# Nanobody substitutions against a DUF4160 domain-containing protein

The target was a DUF4160 domain-containing protein from Pseudomonadota.

Target sequence: MPTLLKIKGYRFYFHSNELGEPPHVHVDKDGRSAKFWLESVTVARNHHLTSLELREIGRIISSHRIDFIGRWHEHFDSH

Starting nanobody, numbered sequentially rather than by an antibody scheme: EVQLVESGGGLVQAGGSLRLSCVASGIDMSELYLAWYRQPPGNERDWVATILGDATVYADSVKGRFTVSRDNAKNTLYLQMNSLEPEDTATYYCWDFRRRIWGQGTLVTVSS

The predicted pose of the binder on its target:
């Protein structure tokens, strides 16, 4: 699973079994995790990250949105 | 029923330009989450561009040469292709991520 960014204890990465879904990113911290849709920067799934952490993650994703979407496509849709 | 229909493909010389259209029916363009893909002959589909409201993310291979625009009044997404190369030869498709719908495709052939 390629790691896209590590910042403030968060790790942003792609999961290999998400083919066929819209562009999205996974994030983990200390055994807790979430999935975000990159188009809307909204939570798809949350496993124990706090509301404060999710808002912080959302701000980070927003500042990298174009880069993360481009890298998502290069990883899953390019040859 | 939601449908996407591509058009505007054809034969063009290397260095030339072409504009493709993707017309949506059965839904407003504003409700779609669209991308352009292309399939070179005998190869897999490759990503070209993803449309994010007012912004577009481009594949490195087309960045600076291809531009996406939309006309909501005509319910149409456009792909302006400039400085075409033989490697751009492909069937071009528009795709909606939300409904997982492809158009039928439009063939672009770039001759050297």
């Amino acid at each position: 699973m390629p790691t896209l960014l590590k910042i403030k204890g968060y790790r942003f990465y792609f999961h290999s079994n998400e083919l066929g879904e819209p562009p999205h990113v996974h994030v983990d911290k200390d055994g807790r995790s979430a999935k975000f849709w990159l188009e809307s920067v909204t939570v798809a799934r949350n496993h124990h990250l706090t509301s404060l952490e999710l808002r912080e993650i959302g701000r980070i994703i927003s500042s990298h949105r174009i880069d993360f979407i481009g890298r998502w496509h290069e990883h899953f849709d390019s040859h | 029923e939601v449908q996407l229909v591509e058009s505007g493909g054809g034969l063009v010389q290397a260095g030339g330009s072409l504009r493709l259209s993707c017309v949506a029916s059965g839904i407003d363009m504003s409700e779609l989450y669209l991308a352009w893909y292309r399939q070179p002959p005998g190869n897999e589909r490759d990503w070209v561009a993803t449309i994010l409201g007012d912004a577009t993310v481009y594949a490195d291979s087309v960045k600076g040469r291809f531009t996406v625009s939309r006309d909501n009044a005509k319910n149409t997404l456009y792909l302006q292709m400039n400085s075409l190369e033989p490697e751009d030869t492909a069937t071009y498709y528009c795709w909606d991520f939300r409904r997982r719908i492809w158009g039928q495709g439009t063939l672009v052939t770039v001759s050297s």

All structures and outcomes here were computed, not measured, with each effect judged by comparing predicted interfaces.

## Step 1: Position 100

The first substitution was R to W at position 100, in the binder's CDR3, where arginine hydrogen-bonded to the backbone of target G20. Relative to the baseline, the best design so far, predicted binding deteriorated sharply. The variant had no reliable placement on the target. Perhaps the rigid ring could not settle where the flexible arginine had reached, at least in this sequence.

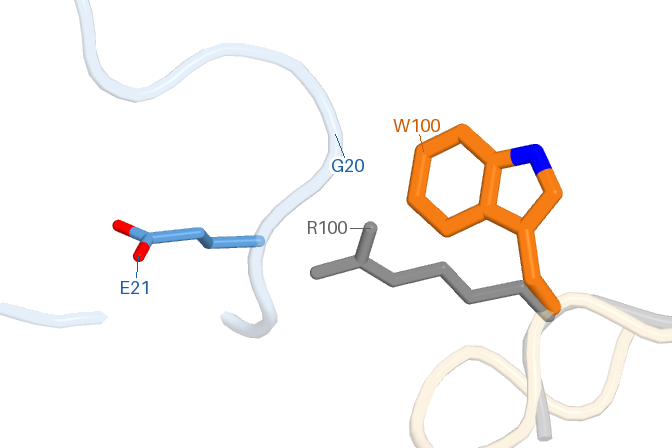
R to W at position 100, overlaid on the earlier pose near target G20 and E21, with the old side chain gray, the new one orange and target residues blue. In every panel, a dashed line is a polar contact in that particular model; the discussion ignores those that don't recur across predictions.

## Step 2: Position 50

Next came T to L at position 50, in CDR2, where threonine hydrogen-bonded to H73 on a target helix. This was likely a major setback, and no convincing complex emerged. Leucine is larger and lacks a hydroxyl, so it may have crowded a spot suited to something small and polar.

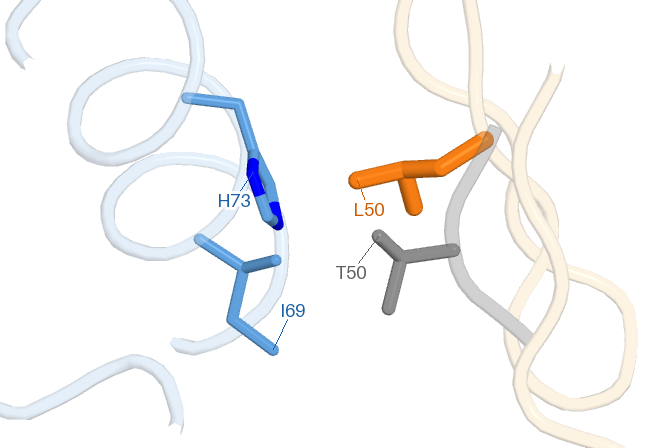
T to L at position 50, with target I69 and H73.

## Step 3: Position 33

Y to R at position 33 replaced a CDR1 ring that lay against target P23 and E39. The binder was predicted to hold on far more loosely than the baseline, and its position became uncertain. A positive charge might seem a natural partner for the glutamate, but it apparently could not substitute for a flat packing surface.

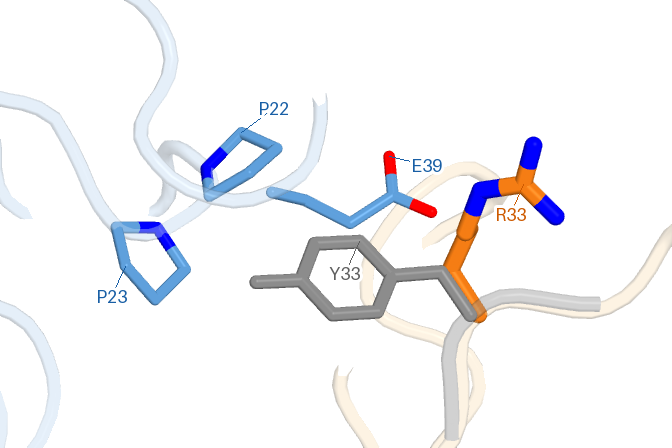
R in place of Y at position 33, overlaid on the earlier pose, with target P22, P23 and E39.

## Step 4: Position 100

R to S at position 100 put a short side chain in place of the arginine bonded to the backbone of target G20. Predicted binding went steeply downward, leaving no trustworthy pose. Serine can form hydrogen bonds, but it was probably too short to reach this target loop.

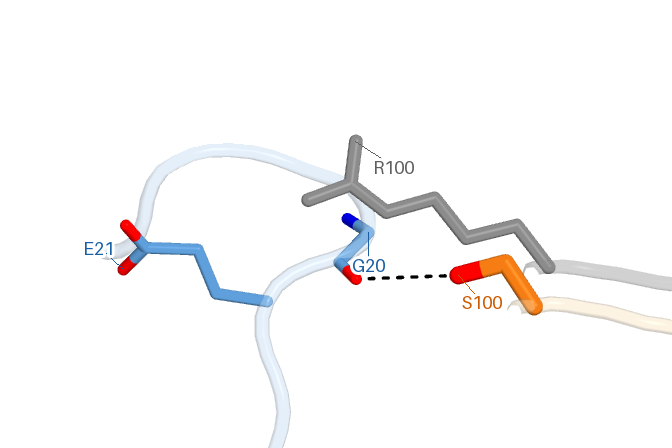
R to S at position 100, beside target G20 and E21.

## Step 5: Position 57

V to M at position 57 changed a CDR2 residue resting on the target's helical I66 and I69. Introducing methionine was expected to lower binding greatly, and the variant could not be placed with confidence. Both side chains are hydrophobic, so shape was the likelier problem: compact valine may have fitted where a longer chain could not.

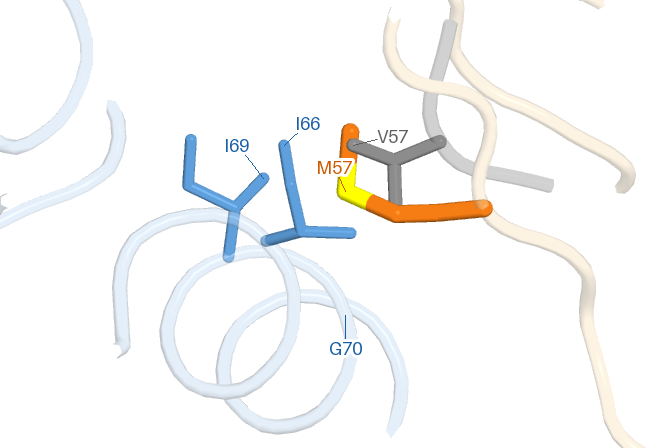
V to M at position 57, with target I66, I69 and G70.

## Step 6: Position 33

Y to F at position 33 removed only the hydroxyl from the ring lying against target P23 and E39. Predicted binding improved, and this became the baseline.

Binder F33 kept both contacts, although a backbone hydrogen bond between binder W47 and target D77 disappeared. The contacts did not explain the gain. Possibly the hydroxyl had been partly buried without a good partner.

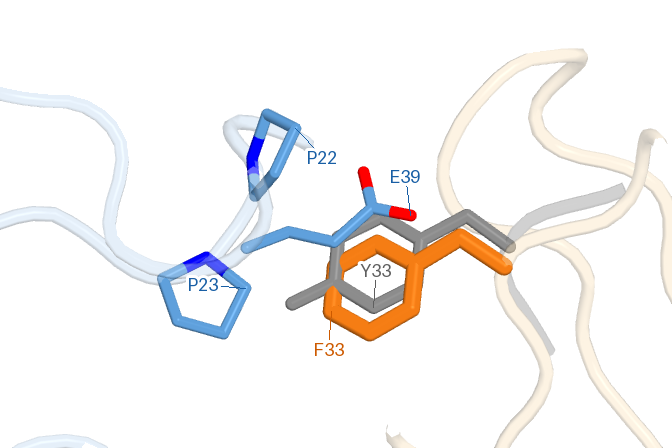
Y to F at position 33, with target P22, P23 and E39.

## Step 7: Position 100

R to W at position 100 was tried on the new baseline, where the arginine only grazed target L19, G20 and E21. It was likely a severe setback, again without a dependable pose. Even a lightly engaged arginine could not simply be exchanged for tryptophan in this background, for reasons the contacts left unclear.

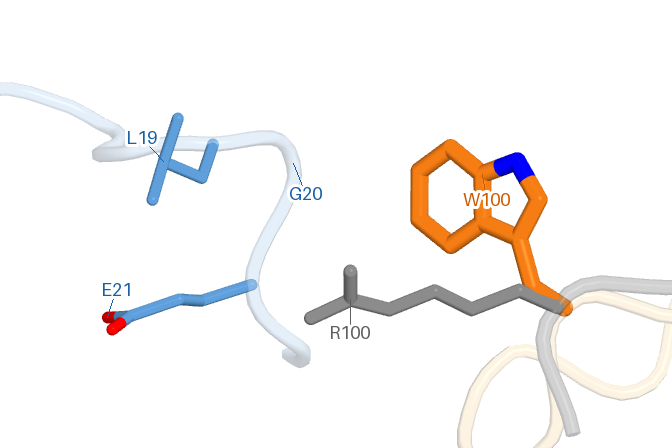
R to W at position 100, near target L19, G20 and E21.

## Step 8: Position 33

F to V at position 33 exchanged the ring touching target P23 and E39 for a small branched group. The modelled binder held on much more loosely than the baseline.

Valine still met target E39 but no longer reached P23. Binder T50 also lost its packing on target I69, while binder D60 moved away from the like-charged target E74. Hydrophobicity alone seemed insufficient at position 33 without the breadth of a ring.

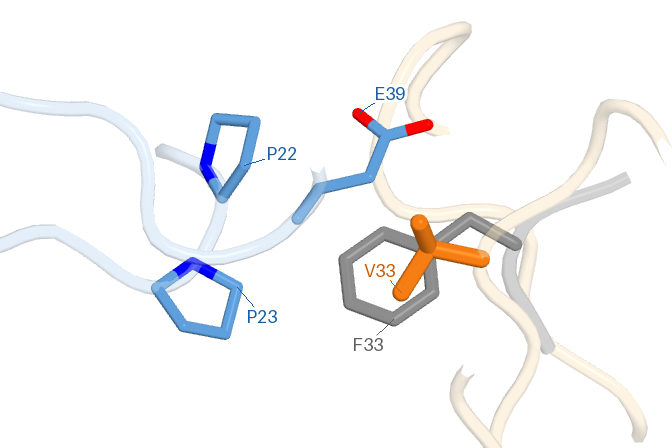
F to V at position 33, with target P22, P23 and E39.

## Step 9: Position 97

F to M at position 97 altered a CDR3 residue that packed against target P22, P23 and H73. The predicted effect on binding was strongly downward.

Methionine kept P23 and H73 but let go of P22. Binder L52 and V57 lost target I69, which binder F33 picked up. Binder W47 lost a hydrogen bond to target H73, while gaining packing on E74 and a backbone bond to D77. Methionine probably surrendered some of the ring's packing without supplying a polar bond in return.

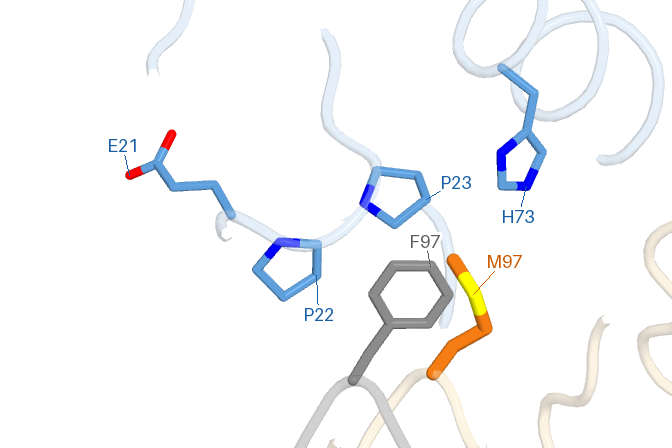
F to M at position 97, with target E21, P22, P23 and H73.

## Step 10: Position 97

F to I at position 97 placed a branched side chain where the ring met target P22, P23 and H73. Introducing it was predicted to lower binding, though less drastically than methionine.

Isoleucine kept both prolines but lost H73, whose hydrogen bond passed from binder W47 to binder Y37. Binder D46 gained a bond to the backbone of target H79, and binder L52 and V57 again left target I69. The new bonds may have partly offset the missing ring.

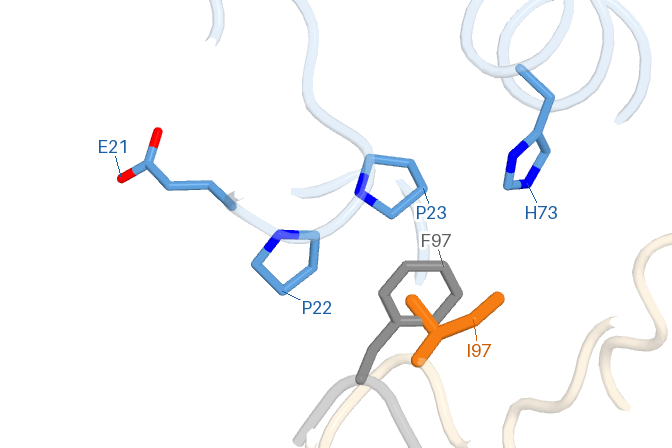
F to I at position 97, with target E21, P22, P23 and H73.

## Step 11: Position 97

F to E at position 97 brought a negative charge to the same site, between target P22, P23 and H73. Predicted binding improved, and the substitution joined the baseline.

Glutamate gave up the proline packing and hydrogen-bonded to target H73, as did binder Y37 in place of W47. Binder F33 took over target I69 from binder L52 and V57, and binder W47 settled against target G70. Similar rearrangements had accompanied methionine or isoleucine, so the likeliest advantage was the direct bond between carboxylate and histidine, which neither could make.

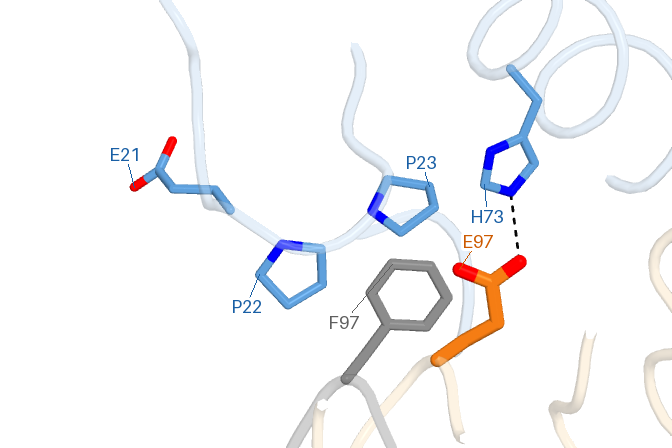
F to E at position 97, with target E21, P22, P23 and H73.

## Step 12: Positions 32 and 100

This step combined L to A at position 32 with R to W at position 100. The CDR1 leucine had no persistent target contact, while the arginine packed on target G20 and E21 and bonded to the G20 backbone. The pair was likely an improvement, and both were carried forward.

Binder A32 made no lasting contact either, but W100 lay across target G20, E21 and P22. Binder F33 lost target P23, and binder T50 lost target I69 and its bond to H73. Tryptophan had fared badly twice, so its value apparently depended on context. The smaller residue at 32 or the earlier change at 97 may have let CDR3 accommodate it, but neither new substitution could be credited alone.

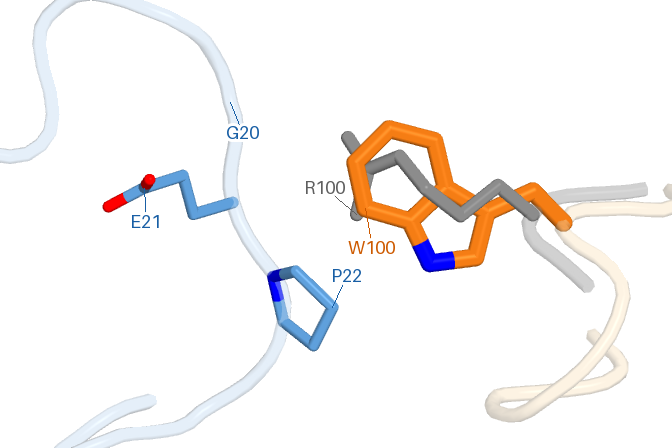
R to W at position 100, with target G20, E21 and P22.

## Step 13: Position 52

L to K at position 52 changed a CDR2 residue packed against target R65. The binder was expected to hold on far more loosely than the baseline, and no credible pose was found. Lysine probably brought an unwelcome positive charge next to the arginine while weakening a nonpolar contact.

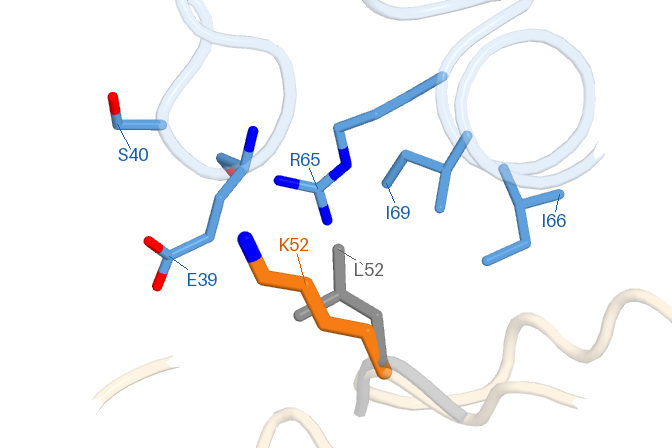
L to K at position 52, overlaid on the earlier pose, with target E39, S40, R65, I66 and I69.

## Step 14: Position 59

A to G at position 59 removed a CDR2 methyl group from a residue that just brushed target E74. Predicted binding moved in neither direction, and the baseline kept alanine. Glycine made the same glancing contact, suggesting that the methyl contributed little.

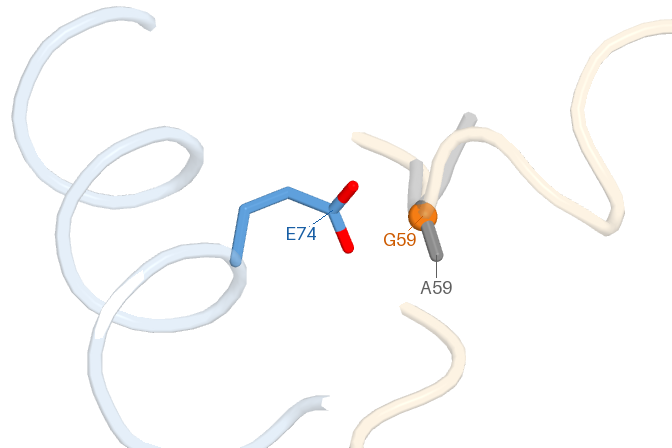
A to G at position 59, beside target E74.

## Step 15: Position 98

R to H at position 98 replaced a CDR3 arginine that packed against target E39 and formed a salt bridge with it. Introducing histidine was predicted to leave binding essentially intact, and arginine was retained.

Histidine packed on and hydrogen-bonded to the same glutamate, while binder E97 added packing on target H73. A hydrogen-bond donor seemed sufficient here, even without a full positive charge.

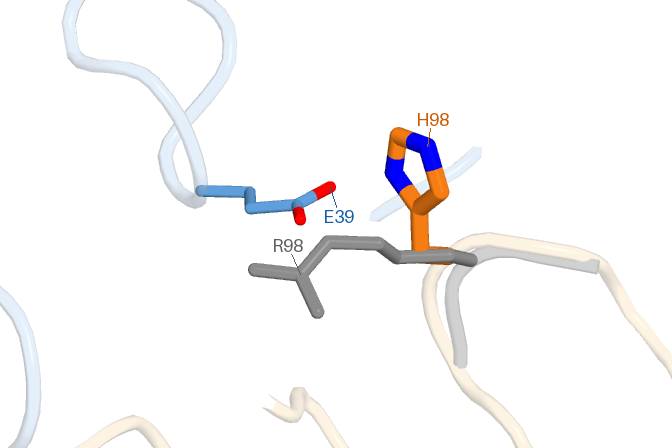
R to H at position 98, beside target E39.

## Step 16: Positions 52 and 100

L to V at position 52 came with W to F at position 100. The leucine had touched target R65, and the tryptophan target G20, E21 and P22. Predicted binding deteriorated relative to the baseline.

Both smaller residues kept those partners. Binder F33 regained target P23 and binder T50 its bond to H73, while binder R98 stopped packing on target E39. The shorter side chains may have covered less surface, but the loss could not be assigned to either one.

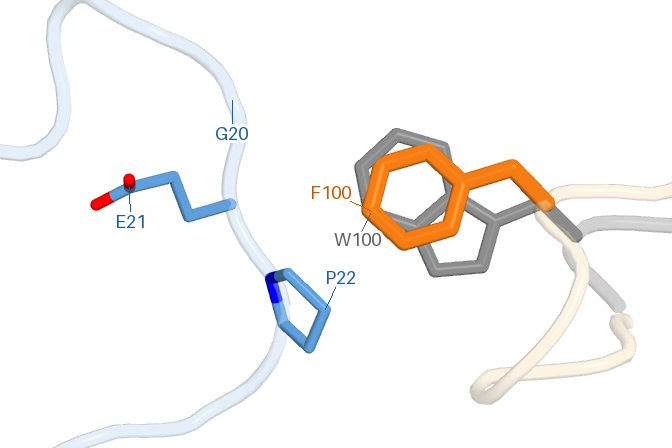
W to F at position 100, with target G20, E21 and P22.

## Step 17: Positions 97 and 100

E to F at position 97 and W to R at position 100 restored two starting residues. The glutamate had bonded to target H73, and the tryptophan had covered target G20, E21 and P22. Together they were likely a major setback.

Binder F97 packed on target P23 and H73, but R100 only skimmed G20 and P22. Binder Y37 and D46 lost their bonds to target H73 and the H79 backbone, respectively, and binder W47 left target E74. Renewed contacts from binder F33 and T50 apparently could not compensate. With A32 still present, the alanine seemed insufficient by itself to sustain the gains.

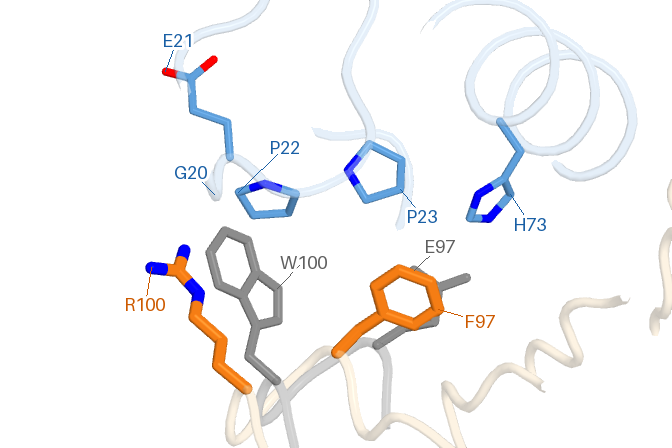
W to R at position 100 and E to F at position 97, with target G20, E21, P22, P23 and H73.

## Step 18: Positions 55 and 97

A to G at position 55 accompanied E to F at position 97. The CDR2 alanine had rested on target I66, and the glutamate had bonded to target H73. The modelled binder held on much more loosely than the baseline.

Glycine lost steady contact, and binder F97 packed on target P23 and H73. The bonds from binder Y37 to target H73 and binder D46 to the H79 backbone vanished again, and binder F33 lost target I69. That repetition suggested E97 supported a wider polar network, though the glycine may also have contributed.

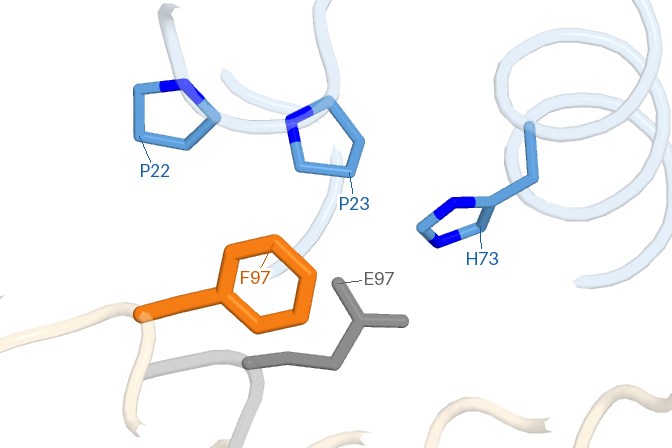
E to F at position 97, with target P22, P23 and H73.

## Step 19: Position 33

F to G at position 33 removed the side chain that by then packed on target E39 and I69. Predicted binding went sharply downward, with no well-defined complex. Glycine presumably left a gap and loosened CDR1, consistent with the need for a ring suggested by arginine and valine.

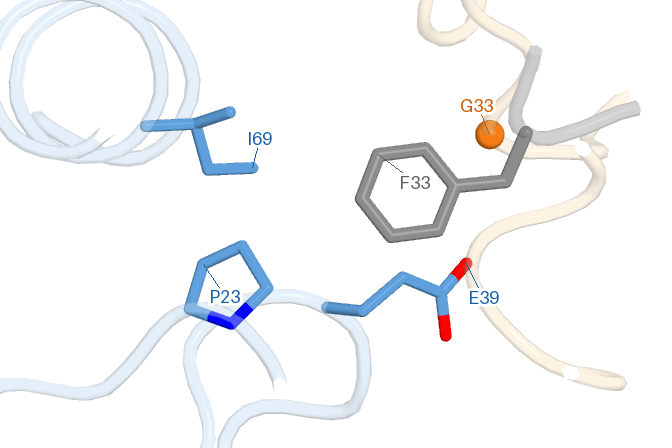
F to G at position 33, with target P23, E39 and I69.

## What the predictions favored

The best design was the baseline from step 12, with predicted binding far better than the start and a confidently modelled interface. It carried L to A at position 32, Y to F at position 33, F to E at position 97 and R to W at position 100.

Final nanobody: EVQLVESGGGLVQAGGSLRLSCVASGIDMSEAFLAWYRQPPGNERDWVATILGDATVYADSVKGRFTVSRDNAKNTLYLQMNSLEPEDTATYYCWDERRWIWGQGTLVTVSS

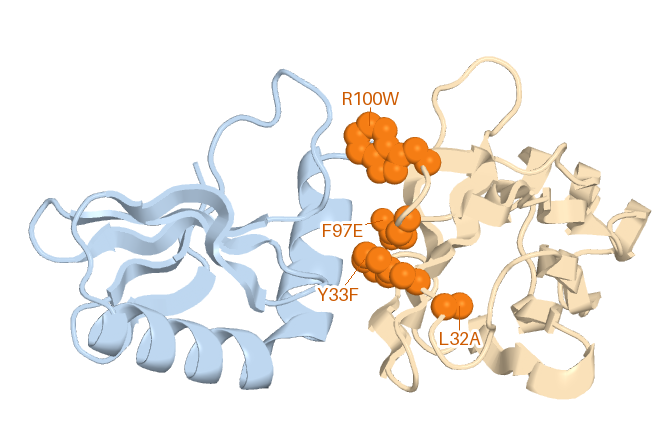
The whole final complex, with the target pale blue, the binder pale orange and side chains that differ from the start as orange spheres.

The predictions favored an aromatic ring, preferably phenylalanine, at binder position 33 against target E39 and I69, and glutamate at 97 to bond with target H73. Tryptophan at 100 suited the target's G20–P22 loop, but only in designs that also had A32 and E97. At binder position 98, either arginine or histidine served target E39.

Along the target's R65–G70 stretch, the favored design kept modest nonpolar side chains at binder positions 52, 55 and 57. Its framework residues Y37, E44, D46 and W47 engaged target H73 and the tail at D77 and H79. These were never substituted, nor was binder D60, which bonded through its backbone to target E74 despite their like charges.

The predictions argued against small or charged residues at binder position 33, leucine at 50, lysine at 52, methionine at 57, nonpolar residues at 97 and serine at 100. Overall, they favored flat rings and compact packing around a polar network centered on target H73.